The site to be covered on this nuclear transport factor 2 family protein from Microbacterium mixes aromatic and aliphatic side chains with a run of helical glutamates. A binder therefore has to bury greasy surface while leaving the neighboring charges either solvated or paired.

Target sequence: MDAIGREALTGIHQLERELVVRDFIALLNDRAHAELHPFLAENVVYRPSANKRVWGRPAVTRMIAELHEEFDQWTTHLESVAVCGDTVLTEQRLRLRLPGTSTVEVMGFASFRVAGAQISAWNQIHA

Starting nanobody (VHH): EVQLVESGGRLVRTGGSLRLSCAASGRTFSISRIGWFRQAPGKEREVVAAIFDRSDFIWHADFVKGRFTISRDNAKNTVYLQMNSLKPEDTAVYYCAASRRDRNGRRWQYWGQGTQVTVSS

Structure prediction before any mutation:
């Protein structure tokens, strides 16, 4: 396989990783928590903040569902997406509404490591 | 049940700083979120900031952006509100409030007695 063929395969794999993340974010926005399972590695590590780690698919799914239940709105819009190897980097705009409040917009950044079409690491910061 | 006790409210000058404390006791492991509300005379209570237990997600209202910071000390079961660059319009009774993890709905079930913050010109 020549260099052009290797570049095309690399580009296809990077696109596939990007699409995994975009589809995952779409499921989060739809609050389709039962459908998250195929997108998360069994041993996924999630960092919902700089100071916390959550290990494993069941615990990550449970945390997402519990957090979404607290808000009337939690939607993530991907402003920028870049792929570097097996890592997908995202610049995010989030719209959040607690019950009885107005919608608040916050900025977020997250990295997702994708292995075998599943997210194996997810590091999140909100500003 | 859960008991919340606020402390630290006092008179401060415009531009000053103040830290409020909320000590939680009882069945605190059952709390899904804890936060600060305030109520000025003649106005509705409003959410100032909240921290969500499992994720450590921190939410601040737009009107305090950059001036107030919520934090917690898990060893002491205490939540803090650091208030900087205080303005007269921050004058209010500040309440600590919490929600149970196993309760249906999005209501804040537990409330402290409140602590008065007064910001003078």
């Amino acid at each position: 396989m020549d260099a052009i063929g290797r570049e095309a395969l690399t580009g296809i794999h990077q696109l596939e990783r990007e699409l995994v993340v975009r589809d995952f974010i779409a499921l989060l926005n739809d609050r389709a928590h039962a459908e998250l399972h195929p997108f998360l590695a069994e041993n996924v590590v999630y960092r919902p903040s700089a100071n916390k780690r959550v290990w494993g698919r069941p615990a990550v799914t449970r945390m997402i569902a519990e957090l979404h239940e607290e808000f009337d709105q939690w939607t993530t819009h991907l402003e920028s997406v870049a792929v570097c190897g097996d890592t997908v980097l995202t610049e995010q705009r989030l719209r959040l509404r607690l019950p009885g409040t107005s919608t608040v917009e916050v900025m977020g950044f997250a990295s997702f490591r994708v292995a075998g079409a599943q997210i194996s690491a997810w590091n999140q910061i909100h500003a | 049940e859960v008991q919340l006790v606020e402390s630290g409210g006092r008179l401060v000058r415009t531009g000053g700083s103040l830290r409020l404390s909320c000590a939680a006791s009882g069945r605190t492991f059952s709390i899904s979120r804890i936060g600060w509300f305030r109520q000025a005379p003649g106005k509705e209570r409003e959410v100032v900031a909240a921290i969500f237990d499992r994720s450590d997600f921190i939410w601040h209202a737009d009107f305090v952006k950059g001036r107030f910071t919520i934090s917690r000390d898990n060893a002491k079961n205490t939540v803090y509100l650091q208030m900087n660059s205080l303005k007269p319009e921050d004058t209010a009774v500040y309440y600590c409030a919490a929600s149970r993890r196993d309760r249906n709905g999005r209501r804040w079930q537990y409330w402290g007695q409140g602590t008065q913050v007064t910001v003078s010109s």

All structures and binding effects described here were computed, not measured. Residues are numbered sequentially along each chain, without an antibody numbering scheme, and each mutant was compared with the working design, meaning the best one up to that point.

## Trp108Tyr

Trp108Tyr, in CDR3, ranked lower than the starting design. The tryptophan had no persistent contact with the target, yet the mutant could not be placed reliably. The contacts do not explain this loss.

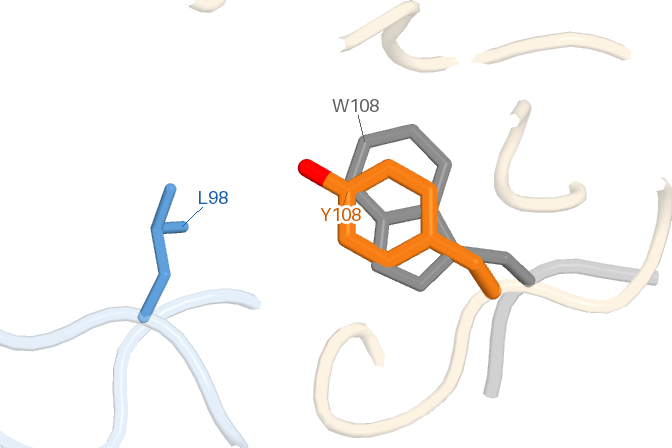
Trp108Tyr near target Leu98, with the old side chain in gray, the new one in orange and target residues in blue. The close-ups each come from a single predicted structure, whose polar contacts are dashed; only those that persist from model to model count as bonds in the text.

## Phe57Tyr

Phe57Tyr, in CDR2, scored below the starting design. The phenylalanine lay against target Phe71, Trp74, Leu96 and His126, whereas tyrosine gave no dependable binding geometry. This largely nonpolar pocket may have lacked room or a partner for the added hydroxyl.

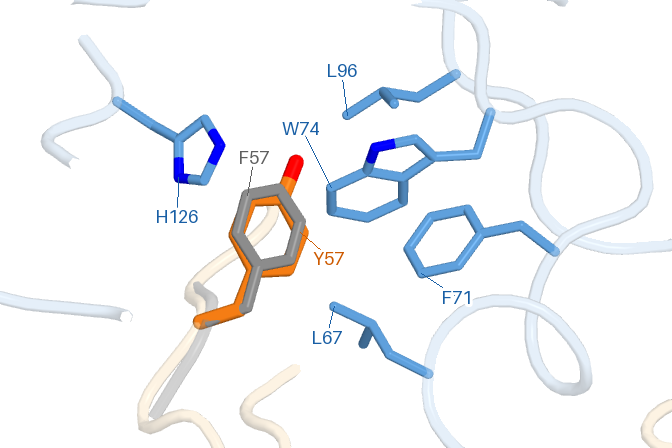
Phe57Tyr overlaid on the earlier pose, with target Leu67, Phe71, Trp74, Leu96 and His126.

## Phe57Ile

With Phe57Ile, the modelled interface improved greatly, and this became the working design. Isoleucine kept target Trp74, Leu96 and His126 but lost Phe71. Binder Arg54 reached target Leu67 and replaced binder Arg33 as the salt-bridge partner of target Glu70. Target Lys52 gained a salt bridge to binder Asp53 and was no longer close to the like charge of binder Arg72. The smaller, branched side chain probably let the whole loop settle better.

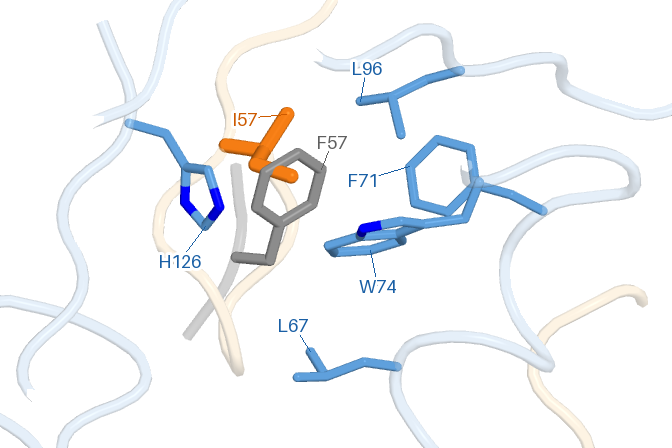
Phe57Ile among target Leu67, Phe71, Trp74, Leu96 and His126.

## Ile57Leu

Ile57Leu ranked far lower than the working design. Isoleucine's fit against target Trp74, Leu96 and His126 gave way to an uncertain placement. Since the two residues are isomers, the position of the branch seemed to matter, beyond size and hydrophobicity.

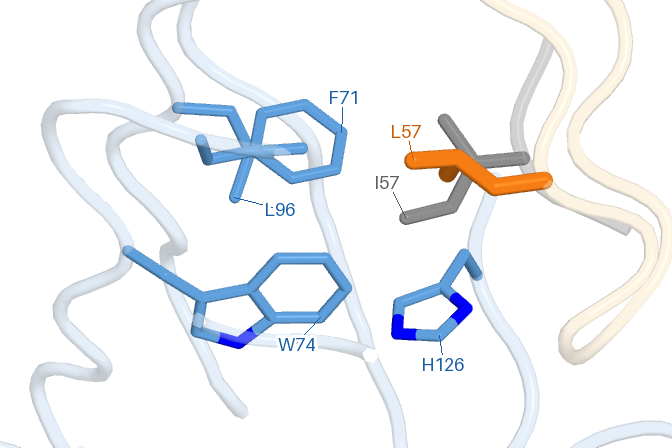
Ile57Leu with target Phe71, Trp74, Leu96 and His126.

## Arg54Ser

Arg54Ser, in CDR2, was predicted to be strongly deleterious. Arginine had run along target Met63, Glu66 and Leu67, forming salt bridges with Glu66 and Glu70. No convincing complex emerged with serine, plausibly because it has neither the reach nor the charge for this acidic helix.

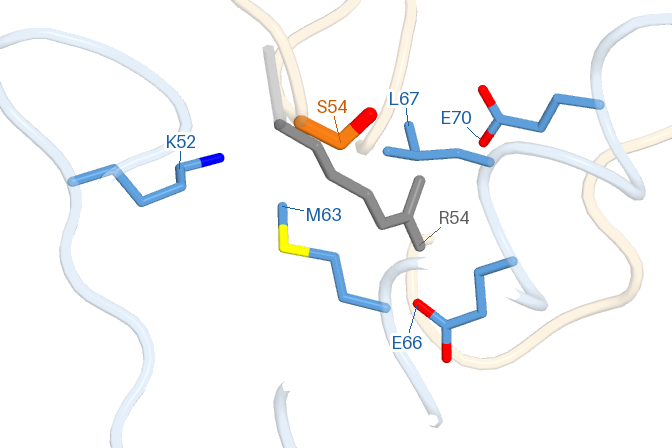
Arg54Ser beside target Lys52, Met63, Glu66, Leu67 and Glu70.

## Trp59Phe

Trp59Phe, also in CDR2, scored above the working design and was carried forward with Phe57Ile. Phenylalanine preserved the indole's contacts with target Leu98, Thr101 and Val104 and added Leu96, suggesting that the smaller ring nestled in more closely. Binder Ile57 now touched target Phe71. Binder Arg54 gained a backbone hydrogen bond to target Ser49 and gave up packing against Glu66, though that salt bridge survived.

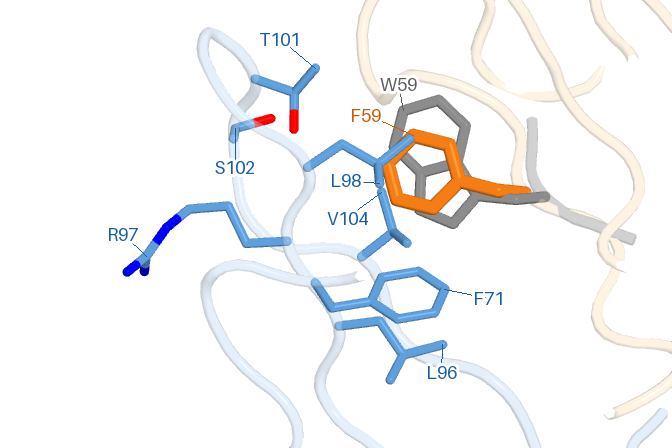
Trp59Phe with target residues including Leu96, Leu98, Thr101 and Val104.

## Phe52Val

The modelled interface deteriorated sharply with Phe52Val in CDR2. Valine still touched target Phe71 and Leu98 but no longer reached Glu70. Some contacts formed elsewhere, but the backbone hydrogen bonds from binder Arg54 and Ser55 to target Ser49 and His126 disappeared. The full ring may have helped hold the loop in register.

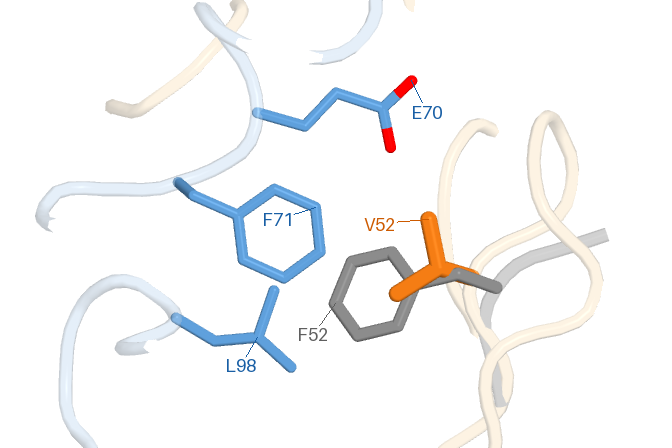
Phe52Val against target Glu70, Phe71 and Leu98.

## Phe52Asn

Phe52Asn scored far below the working design. The ring had covered target Glu70, Phe71 and Leu98, and without it the binding mode was unresolved. An amide is costly to desolvate and probably suited this mostly nonpolar spot poorly.

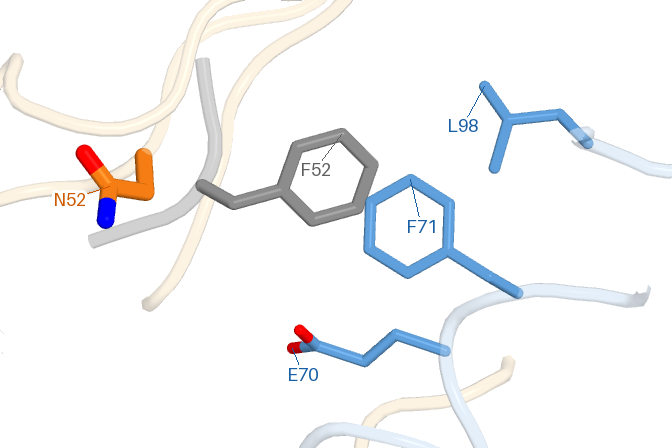
Phe52Asn overlaid on the earlier pose, with target Glu70, Phe71 and Leu98.

## Arg107Lys

Arg107Lys, in CDR3, was predicted to be neutral and was not kept. Neither side chain engaged the target consistently, so a swap that preserved charge presumably had little to disturb.

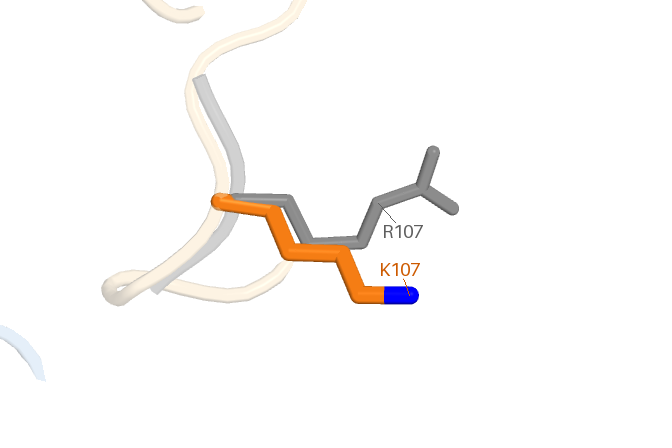
Arg107Lys, with no target residue near enough to be drawn.

## Phe52Thr

Phe52Thr ranked far lower than the working design. No trustworthy arrangement replaced the ring's contacts with target Glu70, Phe71 and Leu98. Because nonpolar valine had also fared badly, lost aromatic bulk was a likelier common cause than polarity alone.

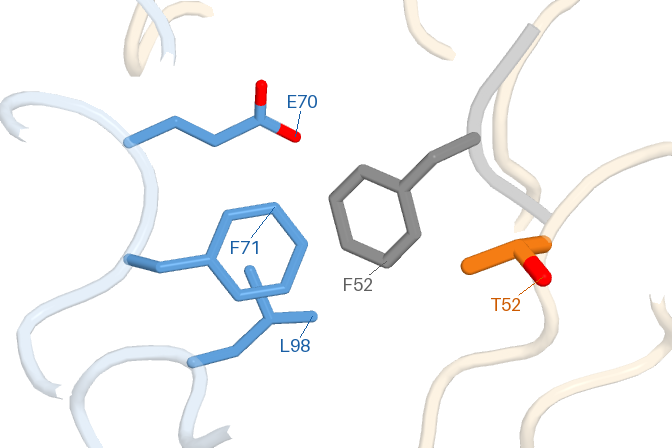
Phe52Thr facing target Glu70, Phe71 and Leu98.

## Arg106Ala

Arg106Ala, in CDR3, scored about level with the working design, which retained arginine. That arginine formed a salt bridge with target Asp72 and both touched Glu69 and hydrogen-bonded to its backbone, but it also sat near target Arg31. Alanine merely contacted target Pro99. Charge repulsion and desolvation may have offset what the polar contacts offered.

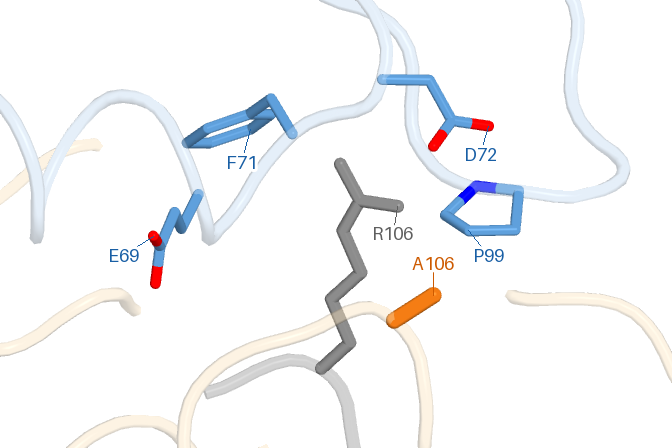
Arg106Ala near target Glu69, Phe71, Asp72 and Pro99.

## Arg54Pro

With Arg54Pro, the modelled interface deteriorated markedly. Proline kept the contact with target Met63 and the backbone hydrogen bond to Ser49, and added Pro48 and Lys52. However, the salt bridges to target Glu66 and Glu70 were gone, and binder Ile57 lost target Phe71. Together with the serine result, this pointed to charge pairing as arginine's main contribution.

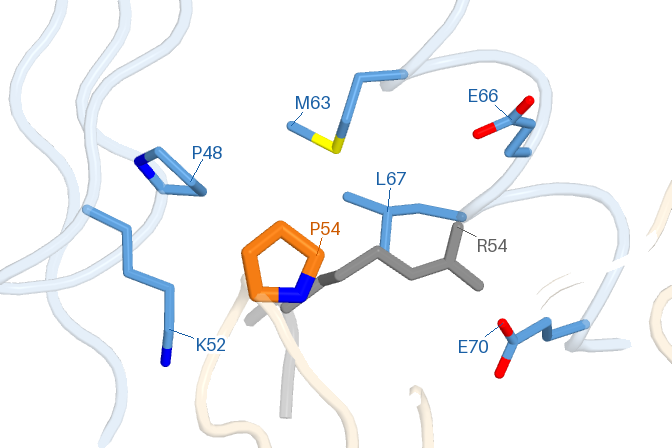
Arg54Pro with target Pro48, Lys52, Met63, Glu66, Leu67 and Glu70.

## Ser55Ile

Ser55Ile, in CDR2, was predicted to be highly deleterious. Isoleucine retained serine's backbone hydrogen bond to target His126 and added contacts with Leu67, Phe71 and Trp74. Meanwhile, binder Ile57 lost those same two aromatic residues, and binder Arg54 lost its hydrogen bond to target Ser49. The two isoleucines apparently competed for one pocket.

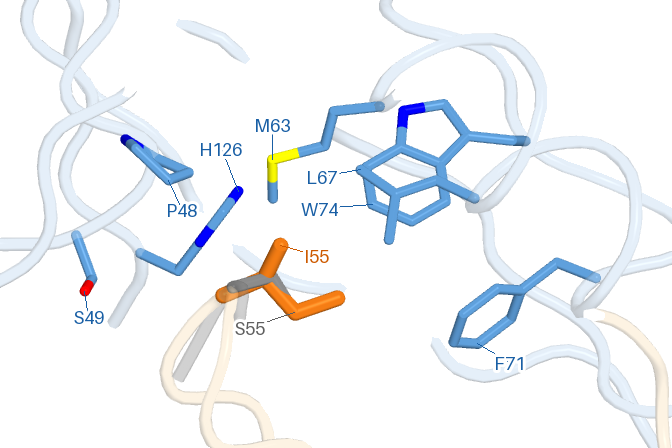
Ser55Ile with target residues including Leu67, Phe71, Trp74 and His126.

## Asp56Gly

Asp56Gly, in CDR2, scored far below the working design. Aspartate had rested against target Ser49, and the glycine mutant could not be positioned with confidence. That modest contact hardly explains so large a loss, although glycine may have loosened the loop.

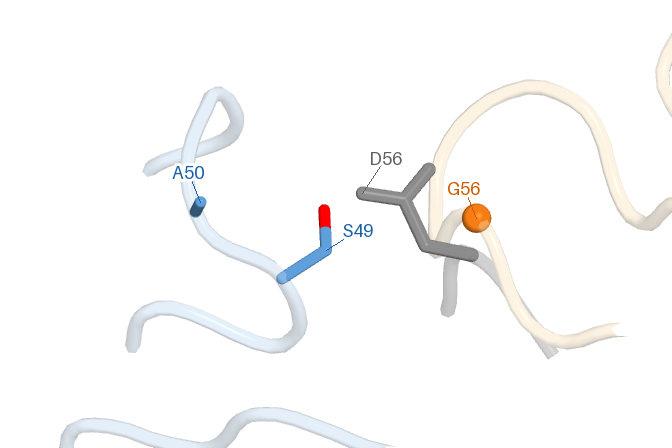
Asp56Gly overlaid on the earlier pose, beside target Ser49 and Ala50.

## Ile57Tyr

Ile57Tyr ranked far lower than the working design. Isoleucine had fitted among target Phe71, Trp74, Leu96 and His126, while tyrosine again left the complex ill defined. A bulky ring with a polar tip was probably too much for this pocket.

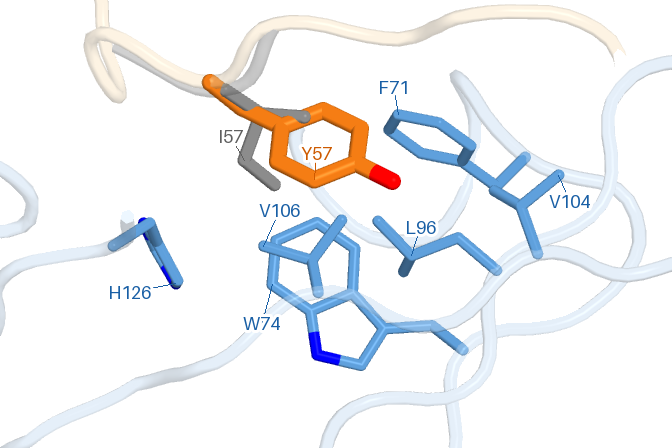
Ile57Tyr overlaid on the earlier pose, with target Phe71, Trp74, Leu96, Val104, Val106 and His126.

## Ile57Leu alongside Phe59

Ile57Leu, now in the design carrying Trp59Phe, was again predicted to be strongly deleterious. Leucine touched the same target residues as isoleucine: Phe71, Trp74, Leu96 and His126. Binder Asp56 even gained a hydrogen bond to target Ser49 and a salt bridge to Lys52. But binder Arg54 and Ser55 lost their backbone hydrogen bonds to the target, and binder Phe59 lost target Thr101. Accommodating leucine seemed to displace its neighbors.

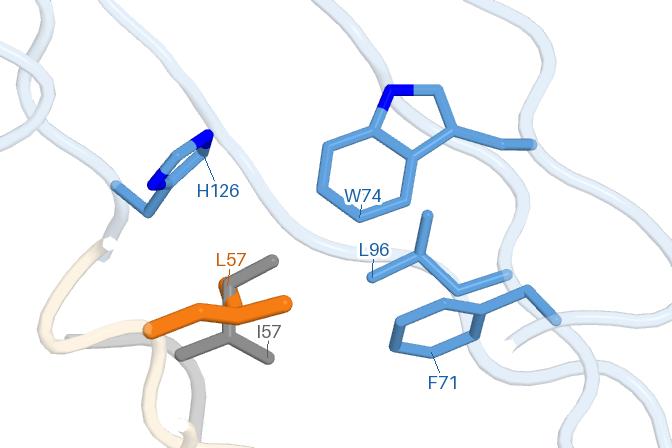
Ile57Leu surrounded by target Phe71, Trp74, Leu96 and His126.

## Arg106Lys

Arg106Lys left the ranking essentially unchanged and was not adopted. Lysine kept the salt bridge to target Asp72 while shedding both the Glu69 contacts and the proximity to Arg31. As with alanine, the result suggested that this position contributed little overall.

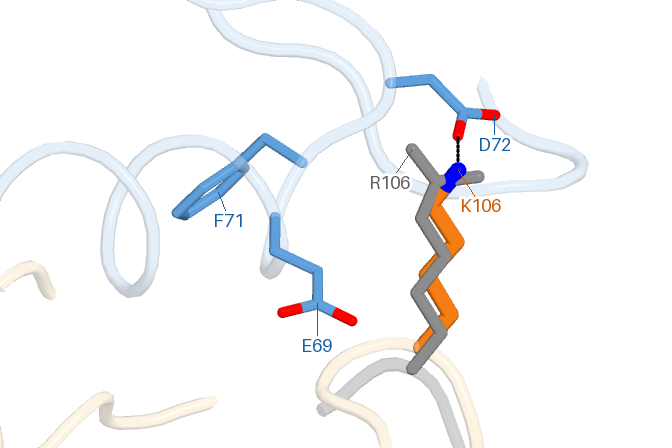
Arg106Lys near target Glu69, Phe71 and Asp72.

## The resulting design

The best design was Phe57Ile/Trp59Phe. It ranked far higher than the start, and its interface was predicted with moderate confidence.

Final sequence: EVQLVESGGRLVRTGGSLRLSCAASGRTFSISRIGWFRQAPGKEREVVAAIFDRSDIIFHADFVKGRFTISRDNAKNTVYLQMNSLKPEDTAVYYCAASRRDRNGRRWQYWGQGTQVTVSS

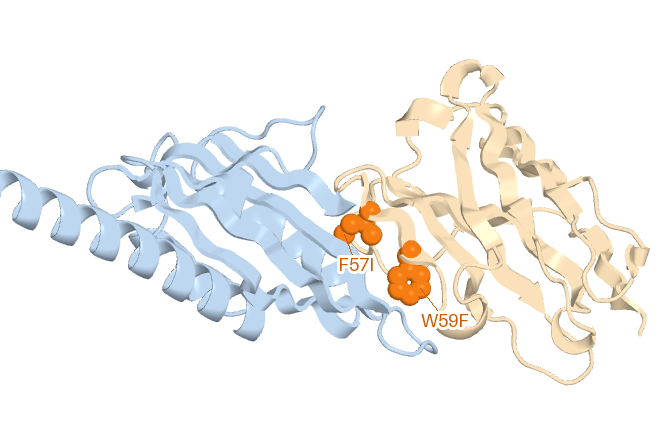
The final complex, with the target in pale blue, the binder in pale orange and the Phe57Ile/Trp59Phe side chains as orange spheres.

For this target, the predictions favored an interface carried by CDR2. They preferred β-branched isoleucine at binder position 57 for the pocket of target Phe71, Trp74, Leu96 and His126, and phenylalanine over tryptophan at binder position 59 for the patch around target Leu96 and Leu98. They also favored keeping the binder's aromatic Phe52, its long, cationic Arg54 opposite target Glu66 and Glu70, and its Ser55 and Asp56, though each of those last two was tested against only one alternative. Binder positions 106 and 107 tolerated the substitutions tried, while Trp108 was preferred to tyrosine for no evident interfacial reason.

The binder changes to avoid, by these predictions, were leucine or an aromatic ring at 57, a smaller nonaromatic residue at 52, loss of the charge at 54, hydrophobic bulk at 55 and glycine at 56. New contacts did not compensate when the loop's backbone hydrogen bonds or its salt bridges to the acidic helix were lost.